Interviewer: What is the target?

Designer: A YafO family toxin from a type II toxin-antitoxin system in Pseudomonas viridiflava. The effects discussed here, structures and outcomes alike, are a model's predictions, plausible but unmeasured.

Interviewer: The target sequence is MAVEVFWHEGTYAELFGPVEAKHPGLSAILKSEFTRYMESDRVSLPSIFGKDDAYMQPAQAAQACLMHIHIKIPPARFPPGLPRQERKCRRGKPGEDAALVYVPGELEESRFLLLAFLWPDAHRKSRERATMRYLSSIASKWRDQN

The starting 93-residue minibinder is KKWLYLYLRKIFLYLFLKFPKILSKDEVVVDPLDIDNDDLSFSDSERDYLNKHVSSFEEVDENDTLRVDANGSLYEMSVDPKDPDKVRIKKLS

Where does it sit?

Designer: Across the target's Tyr55 to Pro58 loop, nearby strands and helices, and several basic side chains. The binder mainly uses its first helix and an acidic loop.

Interviewer: What does the variant Y7E/D31T/P32R/D38K do?

Designer: Predicted affinity falls sharply, with no reliable pose. Binder Tyr7, in the first helix, lies against target Met56 and Ala59, and loop residue Asp38 hydrogen-bonds to target His70 and His123. Removing Asp31's salt bridge to target Arg129 while adding positive charges probably suits this basic surface poorly.

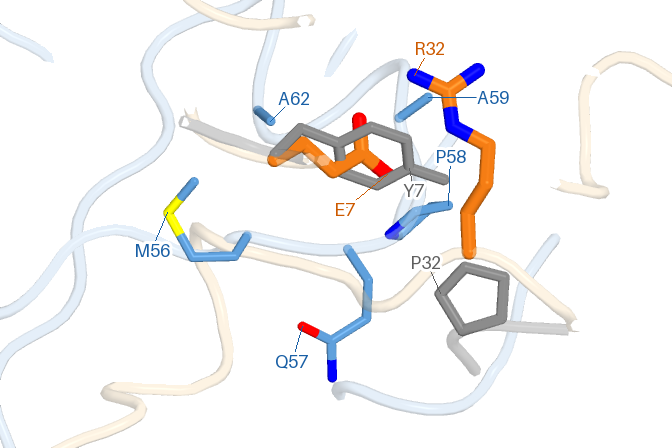
Y7E and P32R overlaid on the parent's pose near target Met56, Gln57 and Ala59, with old side chains gray, new ones orange and target residues blue. Throughout, dashed lines are the polar contacts of just the one model drawn; the text goes by what most predictions agree on, which may be fewer bonds.

Interviewer: And P32A alone?

Designer: It scores above the starting design and becomes the parent. In the binder loop, proline only grazes target Gln57, whereas alanine rests against it, although binder Leu33 loses that contact. Removing the ring may let the backbone settle.

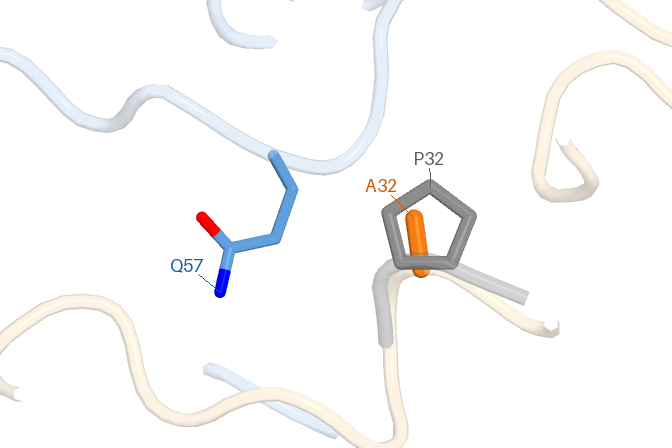
P32A beside target Gln57.

Interviewer: What about I35Y/P84E?

Designer: Predicted affinity is far lower, and placement is uncertain. Binder Ile35 bonds through its backbone to target Gln57, while Pro84, in a second loop, brushes target Ala59. Either swap could disturb its loop's shape.

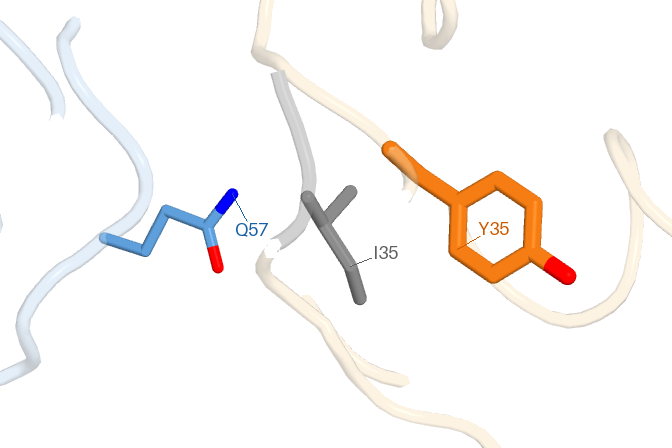
I35Y beside target Gln57.

Interviewer: How does W3Y/L33Y fare?

Designer: It underperforms badly in silico, without a dependable pose. The binder's helical Trp3 covers target Ala59, Ala62 and Gln63, and Leu33 nestles against target Pro58, Arg127 and Arg129. Tyrosine may be too small for the first spot or too bulky for the second.

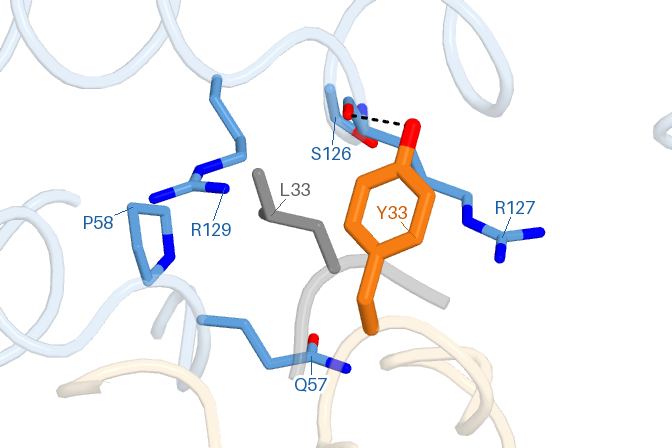
L33Y near target Pro58, Arg127 and Arg129.

Interviewer: And Y7D/D34L/D38G/L40F?

Designer: It scores far below the parent and cannot be placed reliably. The binder gives up Tyr7's ring over target Met56 to Ala59, and Asp38's carboxylate, which here also pairs with target Lys51. Those losses may matter more than the light loop contacts at 34 and 40.

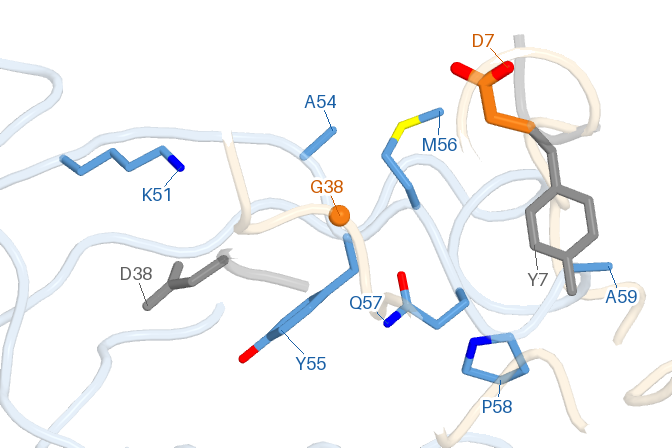
D38G and Y7D overlaid on the parent's pose near target Lys51, Met56 and Ala59.

Interviewer: What happens with L33A/N37S?

Designer: Predicted affinity falls. In the binder loop, Ser37 still hydrogen-bonds to the target backbone, though at Met56 and Gln57 instead of Ala54 and Met56. Ala33 loses leucine's packing and its backbone bond to target Arg127, a plausible cost.

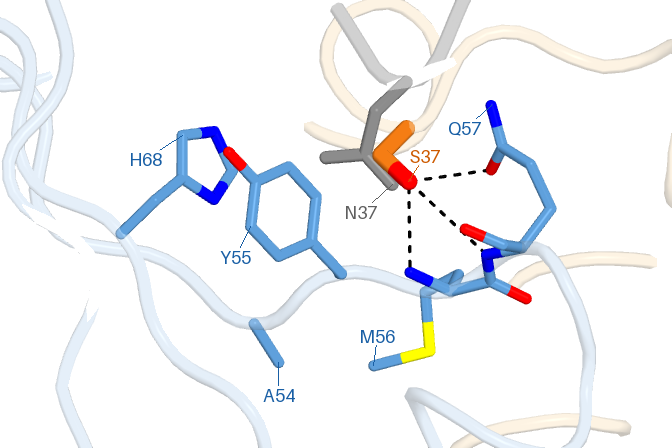
N37S beside target Ala54 through Gln57.

Interviewer: And L33I/D36P/P84S/D85E?

Designer: These swaps are predicted to weaken binding greatly, leaving no trustworthy pose. Proline cannot reproduce binder Asp36's salt bridge to target Arg91, and even conservative changes might upset Leu33's fit or Asp85's pairing with target Arg129 and Arg133.

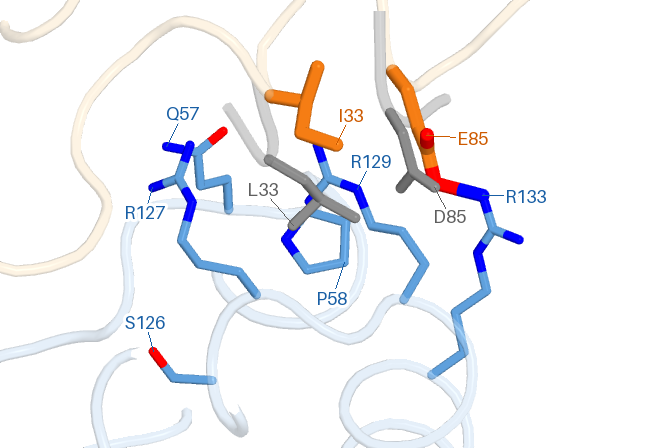
L33I and D85E near target Pro58, Arg127, Arg129 and Arg133.

Interviewer: What about K10D/D85R?

Designer: Predicted affinity is much lower, with the pose unresolved. The binder's helical Lys10 lies against target Met56, and Asp85 faces two target arginines. Arginine at 85 could turn attraction into repulsion, though either reversal may be responsible.

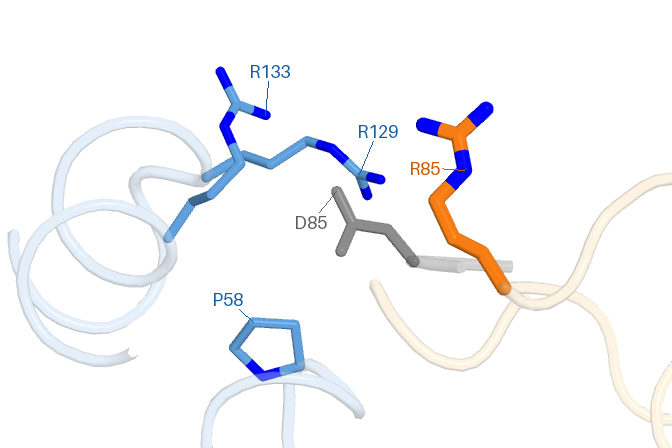
D85R near target Arg129 and Arg133.

Interviewer: And L40F by itself?

Designer: It scores far below the parent. The ring meets target Met56 more fully than leucine does, but binder Trp3 loses target Ala59, and Asn37 trades a backbone bond from target Ala54 to Gln57. These modest changes don't explain the drop.

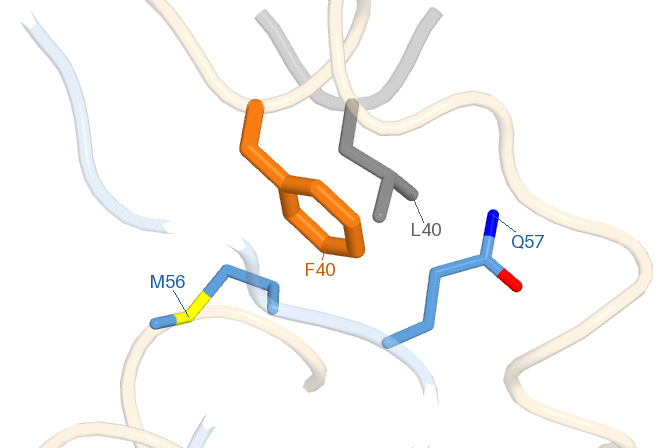
L40F beside target Met56 and Gln57.

Interviewer: How about A32L/K90R?

Designer: Predicted affinity falls steeply, and no convincing pose emerges. Binder Lys90, on a strand, has no lasting target contact, so I suspect leucine crowds the spot where Ala32 meets target Gln57.

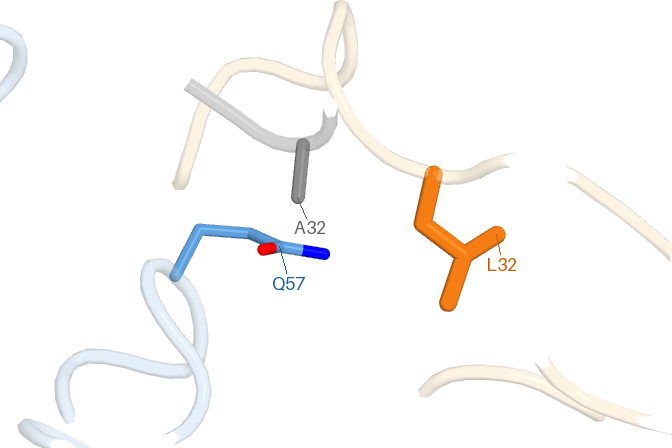
A32L beside target Gln57.

Interviewer: And N37I/D38Q?

Designer: It underperforms heavily in silico, and the binder shifts. Isoleucine touches target Met56 and Gln57 without asparagine's hydrogen bonds. Glutamine lies against target Tyr55, abandoning Lys51 and both histidines. Packing seems a poor substitute for these polar links.

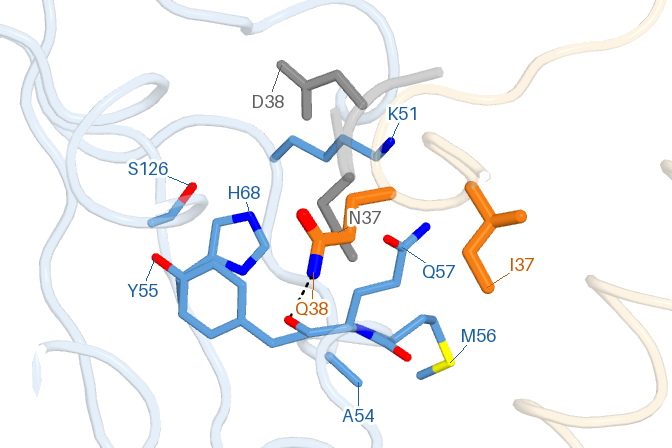
D38Q and N37I near target Lys51, Tyr55, Met56 and Gln57.

Interviewer: What does L6D/K10W/L40F/S45A do?

Designer: Predicted affinity rises, making this the parent. Binder Trp10 and Phe40 both rest on target Met56, Asp6 skims it as leucine does, and Ala45, in the third helix, makes no stable contact. Binder Asp38 gains a backbone bond to target Lys51. Given L40F's result alone, context evidently matters, but no single swap earns the credit.

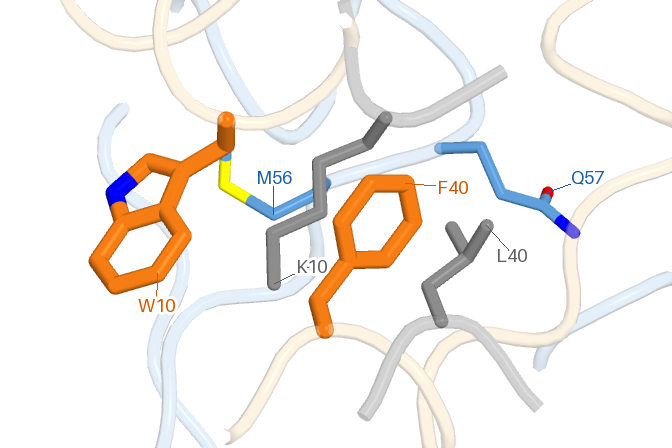
L40F and K10W beside target Met56 and Gln57.

Interviewer: And A32H/I35W/D39Y/D85Y?

Designer: Predicted affinity is far lower, with no credible pose. Four rings enter binder loops that touch target Gln57, Lys51 and Ala59, and two negative charges disappear. Crowding or lost attraction could each contribute.

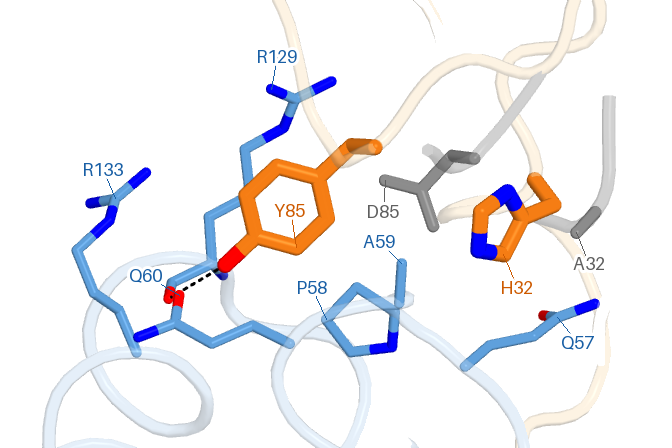
D85Y and A32H near target Gln57, Ala59 and Arg129.

Interviewer: What about W3Y/D36E/D38L/P84F?

Designer: It scores well below the parent, and its placement is doubtful. Binder Asp38 now pairs with target Lys51 and Arg91 and bonds to both histidines, which leucine's side chain cannot do. Asp36's bridge to target Arg91 and the packing of Trp3 and Pro84 may suffer too.

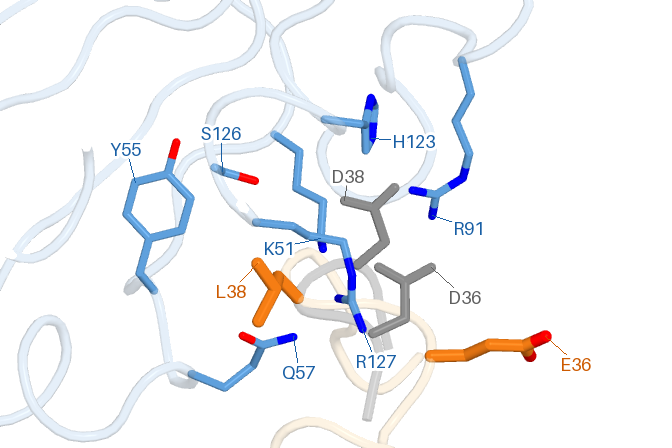
D38L and D36E overlaid on the parent's pose near target Lys51, Arg91 and His123.

Interviewer: And W10R/R47L?

Designer: This variant outperforms the parent by a wide margin in silico and replaces it. Binder Arg10 keeps tryptophan's contact with target Met56 and adds a salt bridge to target Asp53, although binder Asp38 loses target His70. Position 47, in the third helix, makes no persistent contact either way, so the bridge is the likelier, unproven cause.

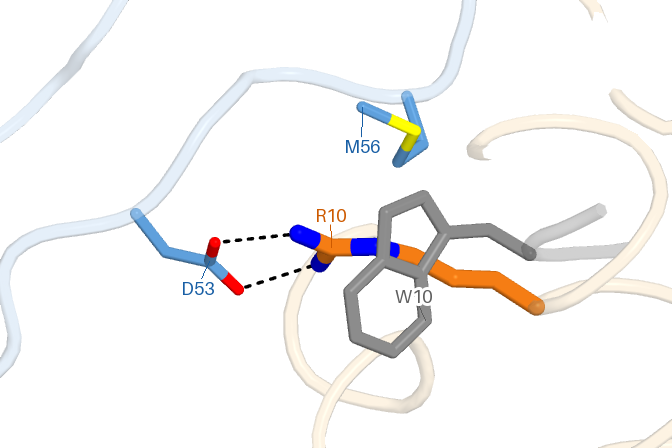
W10R beside target Asp53 and Met56.

Interviewer: How does V29E/L33A compare?

Designer: It is predicted to weaken binding. Binder position 29, on a strand, stays clear of the target. Ala33 keeps the backbone bond to target Arg127 but loses contact with Gln57 and Pro58, again suggesting that leucine's bulk helps.

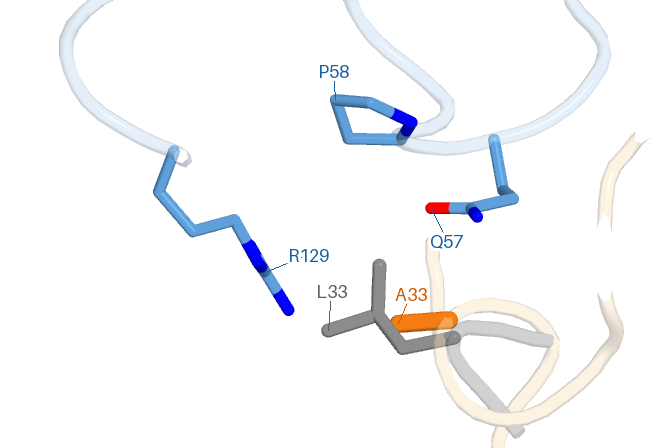
L33A near target Gln57 and Pro58.

Interviewer: And Y7V/D38N/F40W/F42I?

Designer: Predicted affinity falls a long way, and the pose moves. Binder Val7 loses target Ala59, Trp40 leaves target Met56, and Ile42 loses a faint touch on target Gln85. Neutral Asn38 turns from target Lys51 and Arg91 to the backbone of Met56 and Gln57, hinting that charge matters.

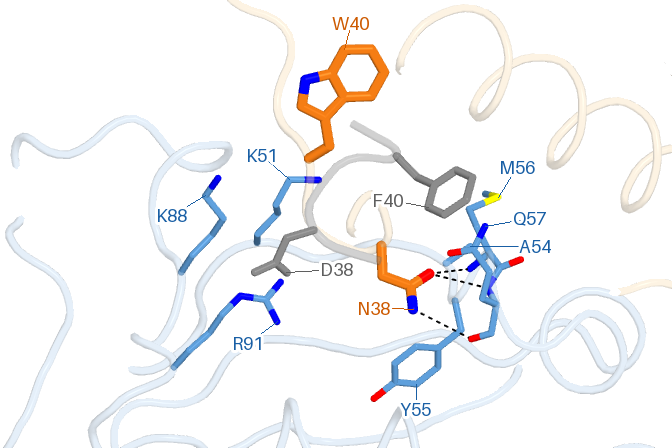
D38N and F40W near target Lys51, Met56, Gln57 and Arg91.

Interviewer: What about D38M alone?

Designer: It scores far below the parent. The binder shifts, and methionine holds none of aspartate's contacts with target Lys51, Lys88, Arg91 or His123. This isolated swap supports Asp38 as an anchor.

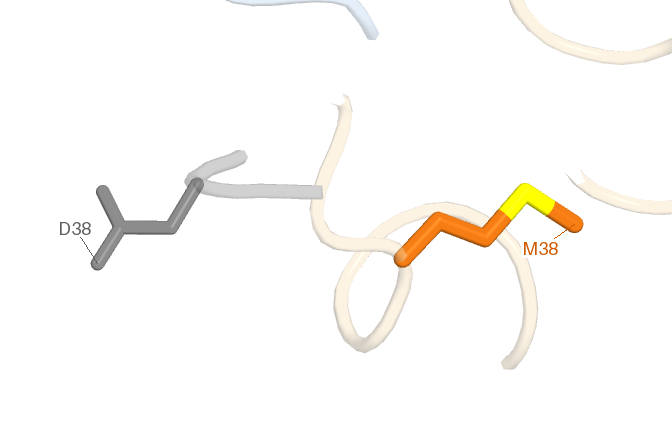
D38M, with the old binder laid onto the new pose and no target residue close enough to draw.

Interviewer: Which design comes out best?

Designer: The one carrying L6D/K10R/P32A/L40F/S45A/R47L. Its predicted affinity is far higher than the starting design's, and its interface is modelled with confidence.

Its sequence is KKWLYDYLRRIFLYLFLKFPKILSKDEVVVDALDIDNDDFSFSDAELDYLNKHVSSFEEVDENDTLRVDANGSLYEMSVDPKDPDKVRIKKLS

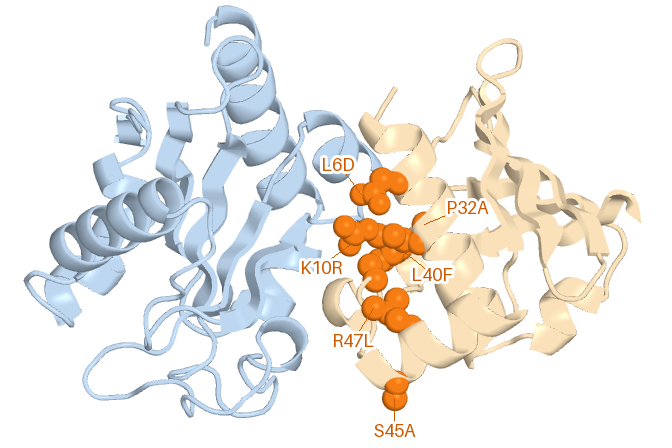
The final complex, with the target pale blue, the binder pale orange and side chains that differ from the start as orange spheres.

Interviewer: What does this target want from a binder?

Designer: The predictions favor an acidic loop, with Asp38 among target Lys51, Arg91 and His123, and Asp36 also facing Arg91. Binder Asn37 supplies hydrogen bonds to the target backbone, while Arg10 reaches the target's acidic Asp53.

Around these, they favor Trp3 against target Ala62 and Gln63, Tyr7 over Met56 and Ala59, Leu33 against Pro58, and a small residue at binder position 32. Phe40 suits target Met56 only alongside other swaps. They disfavor replacing Asp38 and, less certainly because those swaps come in groups, trimming Leu33 or adding bulk or positive charge to the binder's contact loops.